The target is glutaredoxin-like protein C5orf63 homolog isoform X1 from Gigantopelta aegis.

Target sequence: MGLFKCIMVTAVSVRVITRRVRIISRLFCHKSSNSTRRLPTVTLYTKHPCSLCDDAKHQLKPFSNRFHLEEVDITDPENKHWFEKYCYDIPVFHFEGKFLMKHKVNLQDFESALTKFETLSEQLNG

Starting binder sequence: SAEEYFMGATMLIAIFADANGMSDDEFDEFFPKNVKKLKKGFKKKGPEKVFREMLREYIKEAEKQGDPEMVRFYREILQ

Co-folded model of the target and the binder:
Amino acid sequence: MGLFKCIMVTAVSVRVITRRVRIISRLFCHKSSNSTRRLPTVTLYTKHPCSLCDDAKHQLKPFSNRFHLEEVDITDPENKHWFEKYCYDIPVFHFEGKFLMKHKVNLQDFESALTKFETLSEQLNG
Amino acid sequence: SAEEYFMGATMLIAIFADANGMSDDEFDEFFPKNVKKLKKGFKKKGPEKVFREMLREYIKEAEKQGDPEMVRFYREILQ
Repeated sequence: MGLFKCIMVTAVSVRVITRRVRIISRLFCHKSSNSTRRLPTVTLYTKHPCSLCDDAKHQLKPFSNRFHLEEVDITDPENKHWFEKYCYDIPVFHFEGKFLMKHKVNLQDFESALTKFETLSEQLNG
Repeated sequence: SAEEYFMGATMLIAIFADANGMSDDEFDEFFPKNVKKLKKGFKKKGPEKVFREMLREYIKEAEKQGDPEMVRFYREILQ
């Protein structure tokens, strides 16, 4: 078993796996036959219809090559926790599992998050 | 391998930052700085020596903070 896997197994057994640890772990994921570069995941908490959510998605379209969009419909029964948390706040965006912005897109904050992630990826893989 | 030590040490830096309750702003300064330090140490002393020194340093800090779970964690990896 490699040293990295040993650290991760031990970290699980003593419950020290956090969001940061998961992000760093995923950044070391080397290329497989499917994709050569790991992109950050951006989660949009939304519903249908939601014109503000649609507008927000359009504003992020120029950056679509630099992230993966995951949409979570808060009205879906399995997402009751998110409905209770965000029903008055949508659209809500998380960047790699952490709250980033709500209601309106903040392009400066969004691009800053992308650049920070990309710089970190370069430092760890380059 | 040097790659395995680098990945492992990098993970330990992140785990250490979380154990110390670092904010995102603190982490954004701490993590890149310590990765750079890690790379320099690897060139000077080799990866295994640097890795083990880092663990011993983290054990001392965990002892000062009275965090026996983290002491056990670092010691288990150091073995």

All structures and effects on binding described here are a model's predictions, plausible but not measured.

The first round mutates F to H at binder position 31, in helix 2, where the phenyl ring rests against target I24, L120 and L124. The predicted loss is large, and the parent sequence is kept. The variant cannot be placed reliably on the target, probably because a smaller, polar ring is a poor match for these aliphatic side chains.

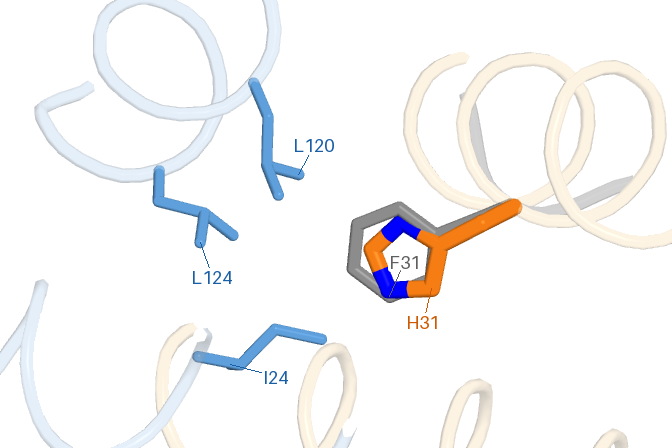
F to H at position 31 beside target I24, L120 and L124, with the old side chain gray, the new one orange and target residues blue. Dashes in these pictures mark polar contacts in a single prediction; the text counts only contacts that most of the models share.

Round 2 changes F to W at position 73, a helix 4 residue touching target T10, A11, V14 and V16. This is expected to enhance affinity, and the variant becomes the parent sequence. W73 gives up V16 but reaches target I7 and hydrogen bonds to T10, including its backbone, while binder M70 gains contact with V14. The indole likely helps by pairing a broader nonpolar face with a donor that phenylalanine lacks.

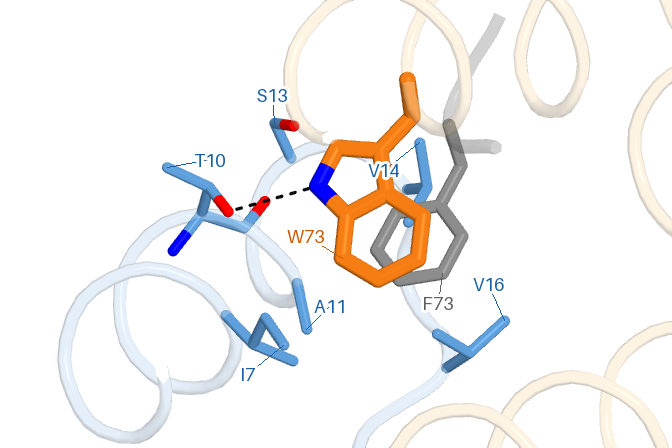
F to W at position 73 with target I7, T10, A11, S13, V14 and V16.

In round 3, the mutation is D to E at position 18 in helix 1. The aspartate touches and hydrogen bonds to target T18 and forms a salt bridge with target R20. A predicted gain follows, and the mutation is carried forward. E18 keeps these interactions and adds target V16 and V21, although binder I15 loses V21. The extra methylene appears to supply nonpolar contact while keeping the charge within reach of R20.

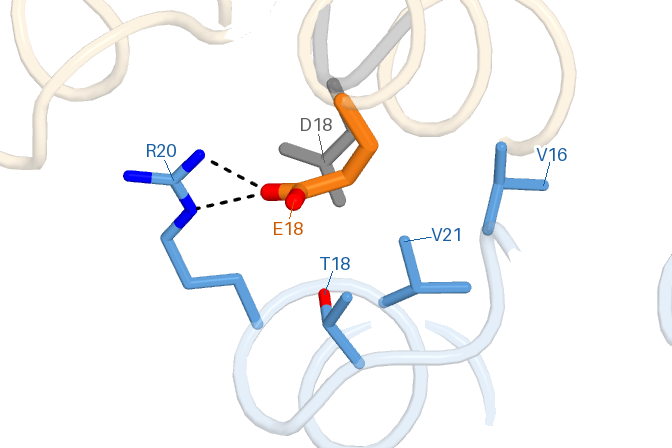
D to E at position 18 with target V16, T18, R20 and V21.

Round 4 substitutes K to L at position 39 in helix 2, where the lysine hydrogen bonds to the backbone of target Q123. The change is expected to hurt considerably and is dropped. No dependable binding arrangement emerges. Leucine has no side-chain donor, so it may leave this end of the helix without a polar anchor.

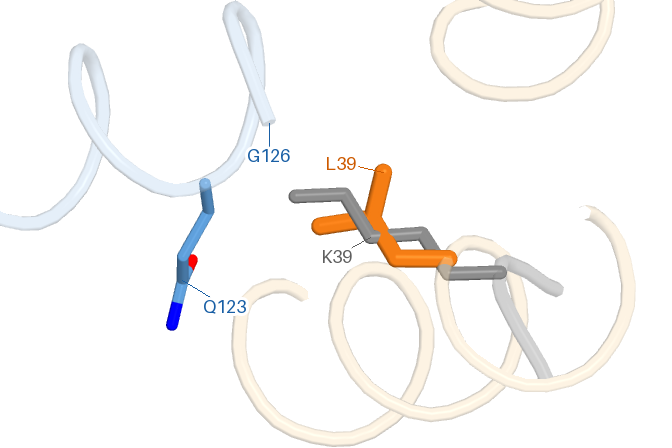
K to L at position 39 near target Q123 and G126.

Next comes L to F at position 12, a helix 1 residue lying against target I7. Predicted affinity falls sharply, so L12 stays. The model finds no convincing complex, which suggests that the space beside I7 accommodates leucine better than a rigid aromatic ring.

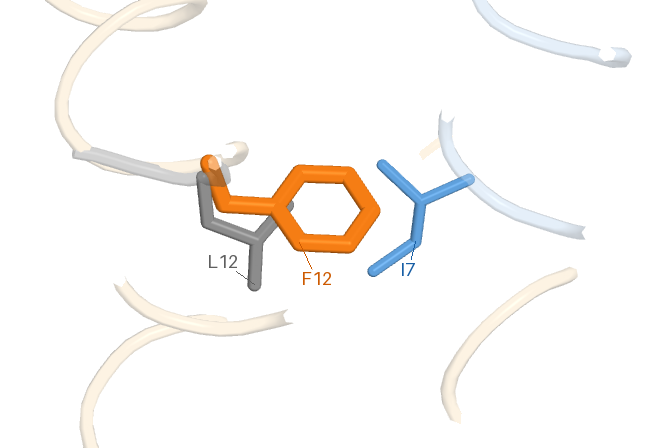
L to F at position 12 beside target I7, overlaid on the parent complex.

Round 6 tests D to S at position 24 in helix 2, where the aspartate forms salt bridges with target R20 and K98. The result is a predicted loss, and the parent sequence stands. S24 offers only a hydrogen bond to R20, and binder E18 loses its contacts with V16 and V21 and its hydrogen bond to T18. A neutral hydroxyl presumably cannot replace a negative charge between basic residues.

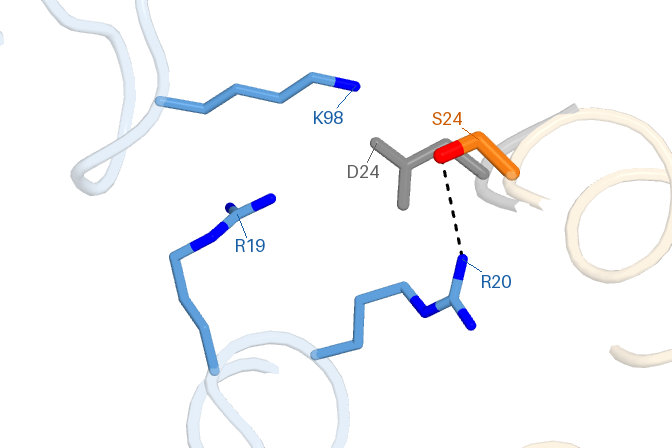
D to S at position 24 with target R19, R20 and K98.

In round 7, the mutation is F to Y at position 27, a helix 2 residue that leans on target R20. It is expected to reduce affinity greatly and is not kept. Y27 instead meets target R26 and H30, while binder M11 loses target S25 and F28, and binder E4 loses target G2. The added hydroxyl may fit the original site poorly, favoring a shifted binding mode.

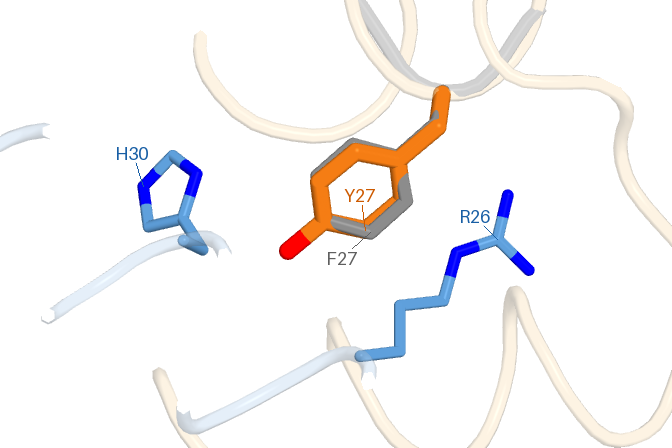
F to Y at position 27 with target R26 and H30, with the parent binder overlaid on the variant's pose.

Round 8 introduces M to W at position 7 in helix 1, where methionine contacts target F4 and F28. The predicted loss is severe, and the mutation is discarded. The binder's placement becomes uncertain, possibly because the bulky indole cannot fit against these rings as a flexible chain can.

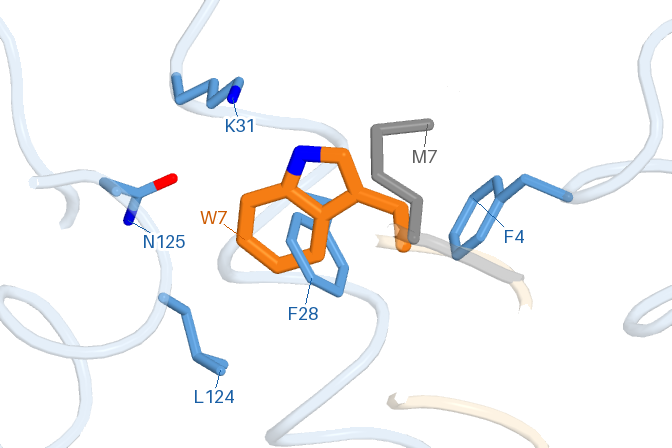
M to W at position 7 with target F4, F28, K31, L124 and N125, overlaid on the parent complex.

Round 9 changes E to K at position 18, where the glutamate touches target V16, T18 and V21, hydrogen bonds to T18 and pairs with R20. This is expected to hurt badly, so E18 remains. No reliable complex is modelled. Charge reversal probably turns the attraction to R20 into repulsion.

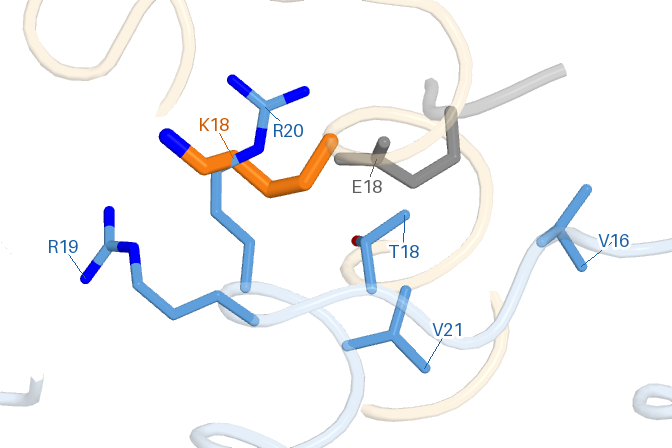
E to K at position 18 with target V16, T18, R19, R20 and V21, overlaid on the parent complex.

Round 10 combines P to V at position 32 in helix 2 with E to S at position 76 in helix 4. P32 makes a backbone hydrogen bond to target Q123, whereas E76 has no persistent target contact. The pair brings a large predicted loss, and neither is retained. V32 only grazes Q123, S76 makes no lasting contact, and binder E18 loses V16. Altered helix geometry around position 32 could contribute, but the effects cannot be separated.

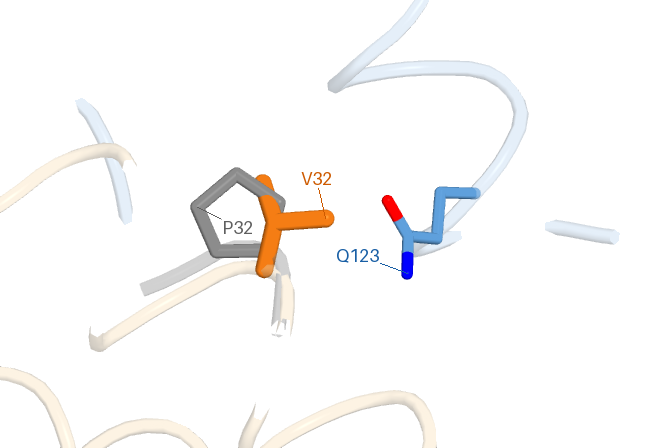
P to V at position 32 near target Q123.

Round 11 tries L to W at position 12, the leucine next to target I7. Affinity is expected to drop steeply, and the parent sequence is unchanged. As with phenylalanine, the model settles on no clear arrangement, reinforcing the inference that aromatic bulk does not fit here.

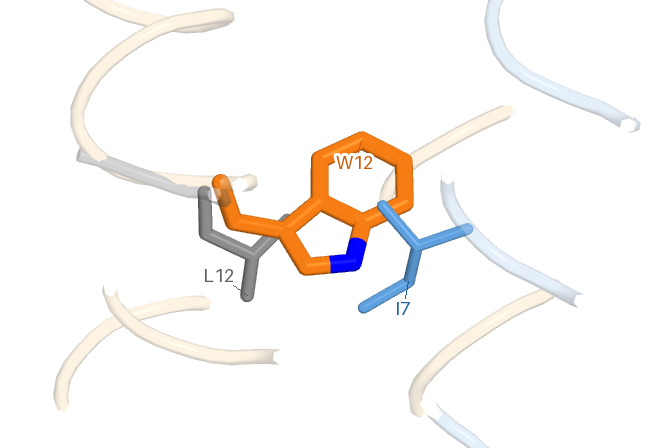
L to W at position 12 beside target I7, overlaid on the parent complex.

In round 12, the mutation is M to K at position 7, which lies against target F4 and F28. It is expected to help and joins the parent sequence. K7 touches the same rings, while binder M11 loses F28 and binder E4 loses G2, so the contacts do not explain the gain. Lysine, unlike tryptophan, is slender and flexible, and its charge might interact favorably with the aromatic faces.

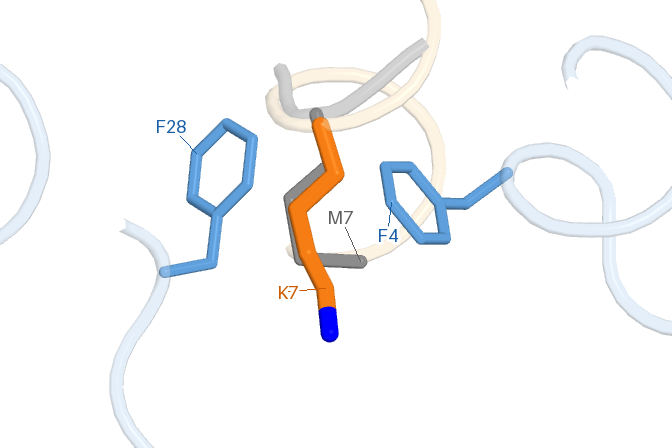
M to K at position 7 with target F4 and F28.

Round 13 pairs E to F at position 3 in helix 1 with K to E at position 36 in helix 2. The old residues only brush target K31 and Q123, respectively. Together the mutations give a predicted gain, and both are carried forward. F3 now rests against K31, and E36 hydrogen bonds to Q123. Either a ring along the lysine chain or an acceptor for the glutamine amide could be responsible, as neither is tested alone.

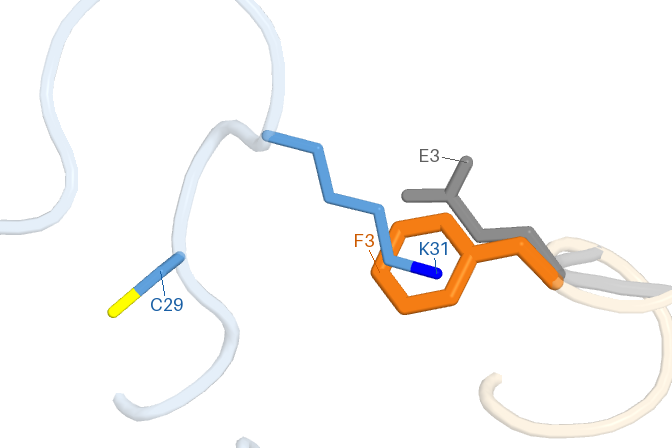
E to F at position 3 with target C29 and K31.

Round 14 makes E to P at position 18 and F to V at position 27. E18 engages target V16, T18, R20 and V21, while F27 now touches target R20 and I24. The combination is expected to reduce affinity drastically and is set aside. The complex is no longer well defined. Proline removes the charge and may distort helix 1, and valine offers less surface than phenylalanine, but their individual costs are unknown.

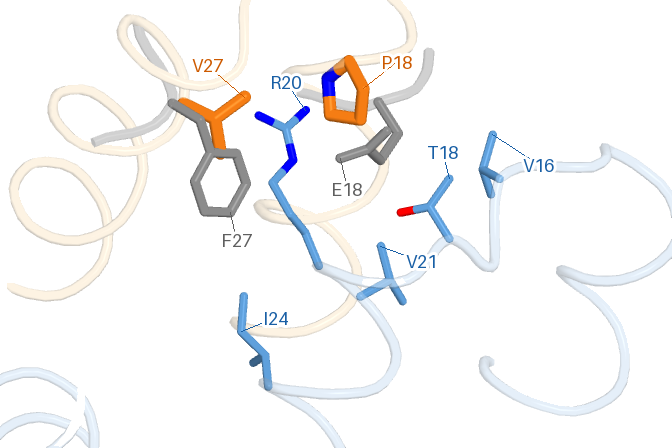
E to P at position 18 and F to V at position 27 with target V16, T18, R20, V21 and I24, overlaid on the parent complex.

Round 15 mutates M to K at position 70, a helix 4 residue touching target V14. The outcome is a predicted loss, so M70 is kept. K70 holds no stable target contact. Binder I15 gains target A11 and V21, but binder F3, L12 and E18 lose target K31, I7 and V16, respectively. A charged side chain likely makes a poorer cover for V14.

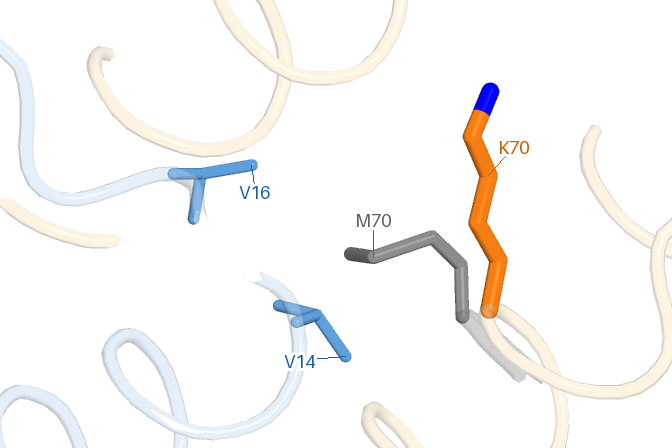
M to K at position 70 with target V14 and V16.

Round 16 joins L to K at position 12 with S to G at position 23, in the loop after helix 1. L12 contacts target I7, and S23 makes a backbone hydrogen bond to target R20. This is expected to hurt substantially, and both are rejected. The model cannot position the variant with confidence. Charge beside I7, a more flexible loop, or both may be responsible.

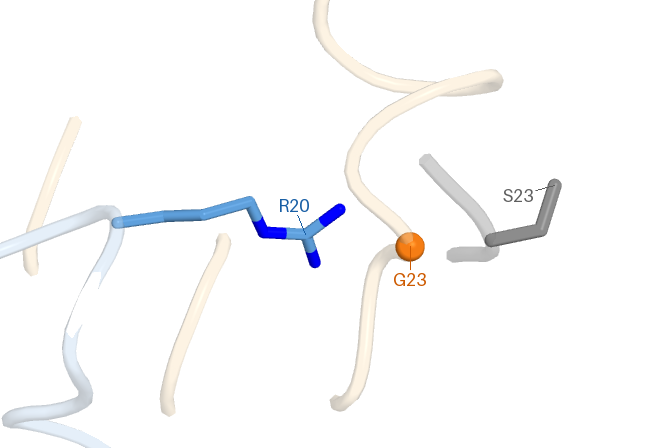
S to G at position 23 near target R20, overlaid on the parent complex.

The best design is the parent sequence from round 13, with a confidently modelled interface and a large predicted gain over the start. It carries E to F at position 3, M to K at 7, D to E at 18, K to E at 36 and F to W at 73.

Final binder sequence: SAFEYFKGATMLIAIFAEANGMSDDEFDEFFPKNVEKLKKGFKKKGPEKVFREMLREYIKEAEKQGDPEMVRWYREILQ

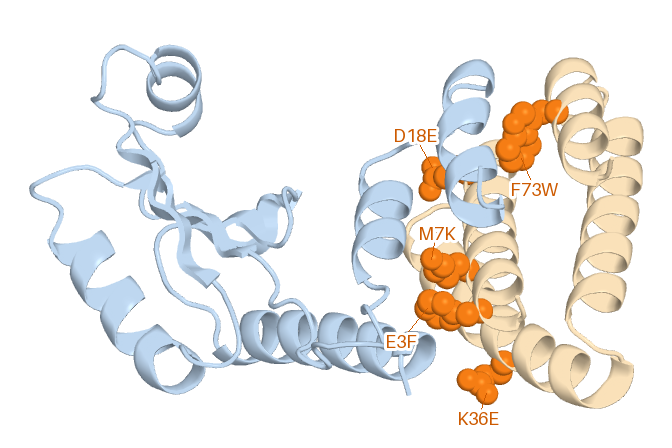
The final complex, with the target pale blue, the binder pale orange and the mutated side chains as orange spheres.

For this target, the predictions favor nonpolar coverage supported by well-placed polar groups. Along the target's N-terminal helix, they favor leucine at binder position 12 against I7, methionine at 70 against V14, and tryptophan at 73, which also hydrogen bonds to T10. Position 7 suits a slender chain such as lysine against target F4 and F28, with binder M11 covering nonpolar surface nearby. Target R20 calls for acidic residues at binder positions 18, preferably glutamate, and 24, along with phenylalanine at 27.

On the target's C-terminal helix, the predictions favor binder F31 against L120 and L124, and binder K39 bonded to the backbone of Q123. Binder F3 and E36 are supported only as a pair. They disfavor aromatic rings at binder position 12, tryptophan at 7, more polar rings at 27 and 31, lysine at 18 or 70, and removal of the charged groups at 24 and 39.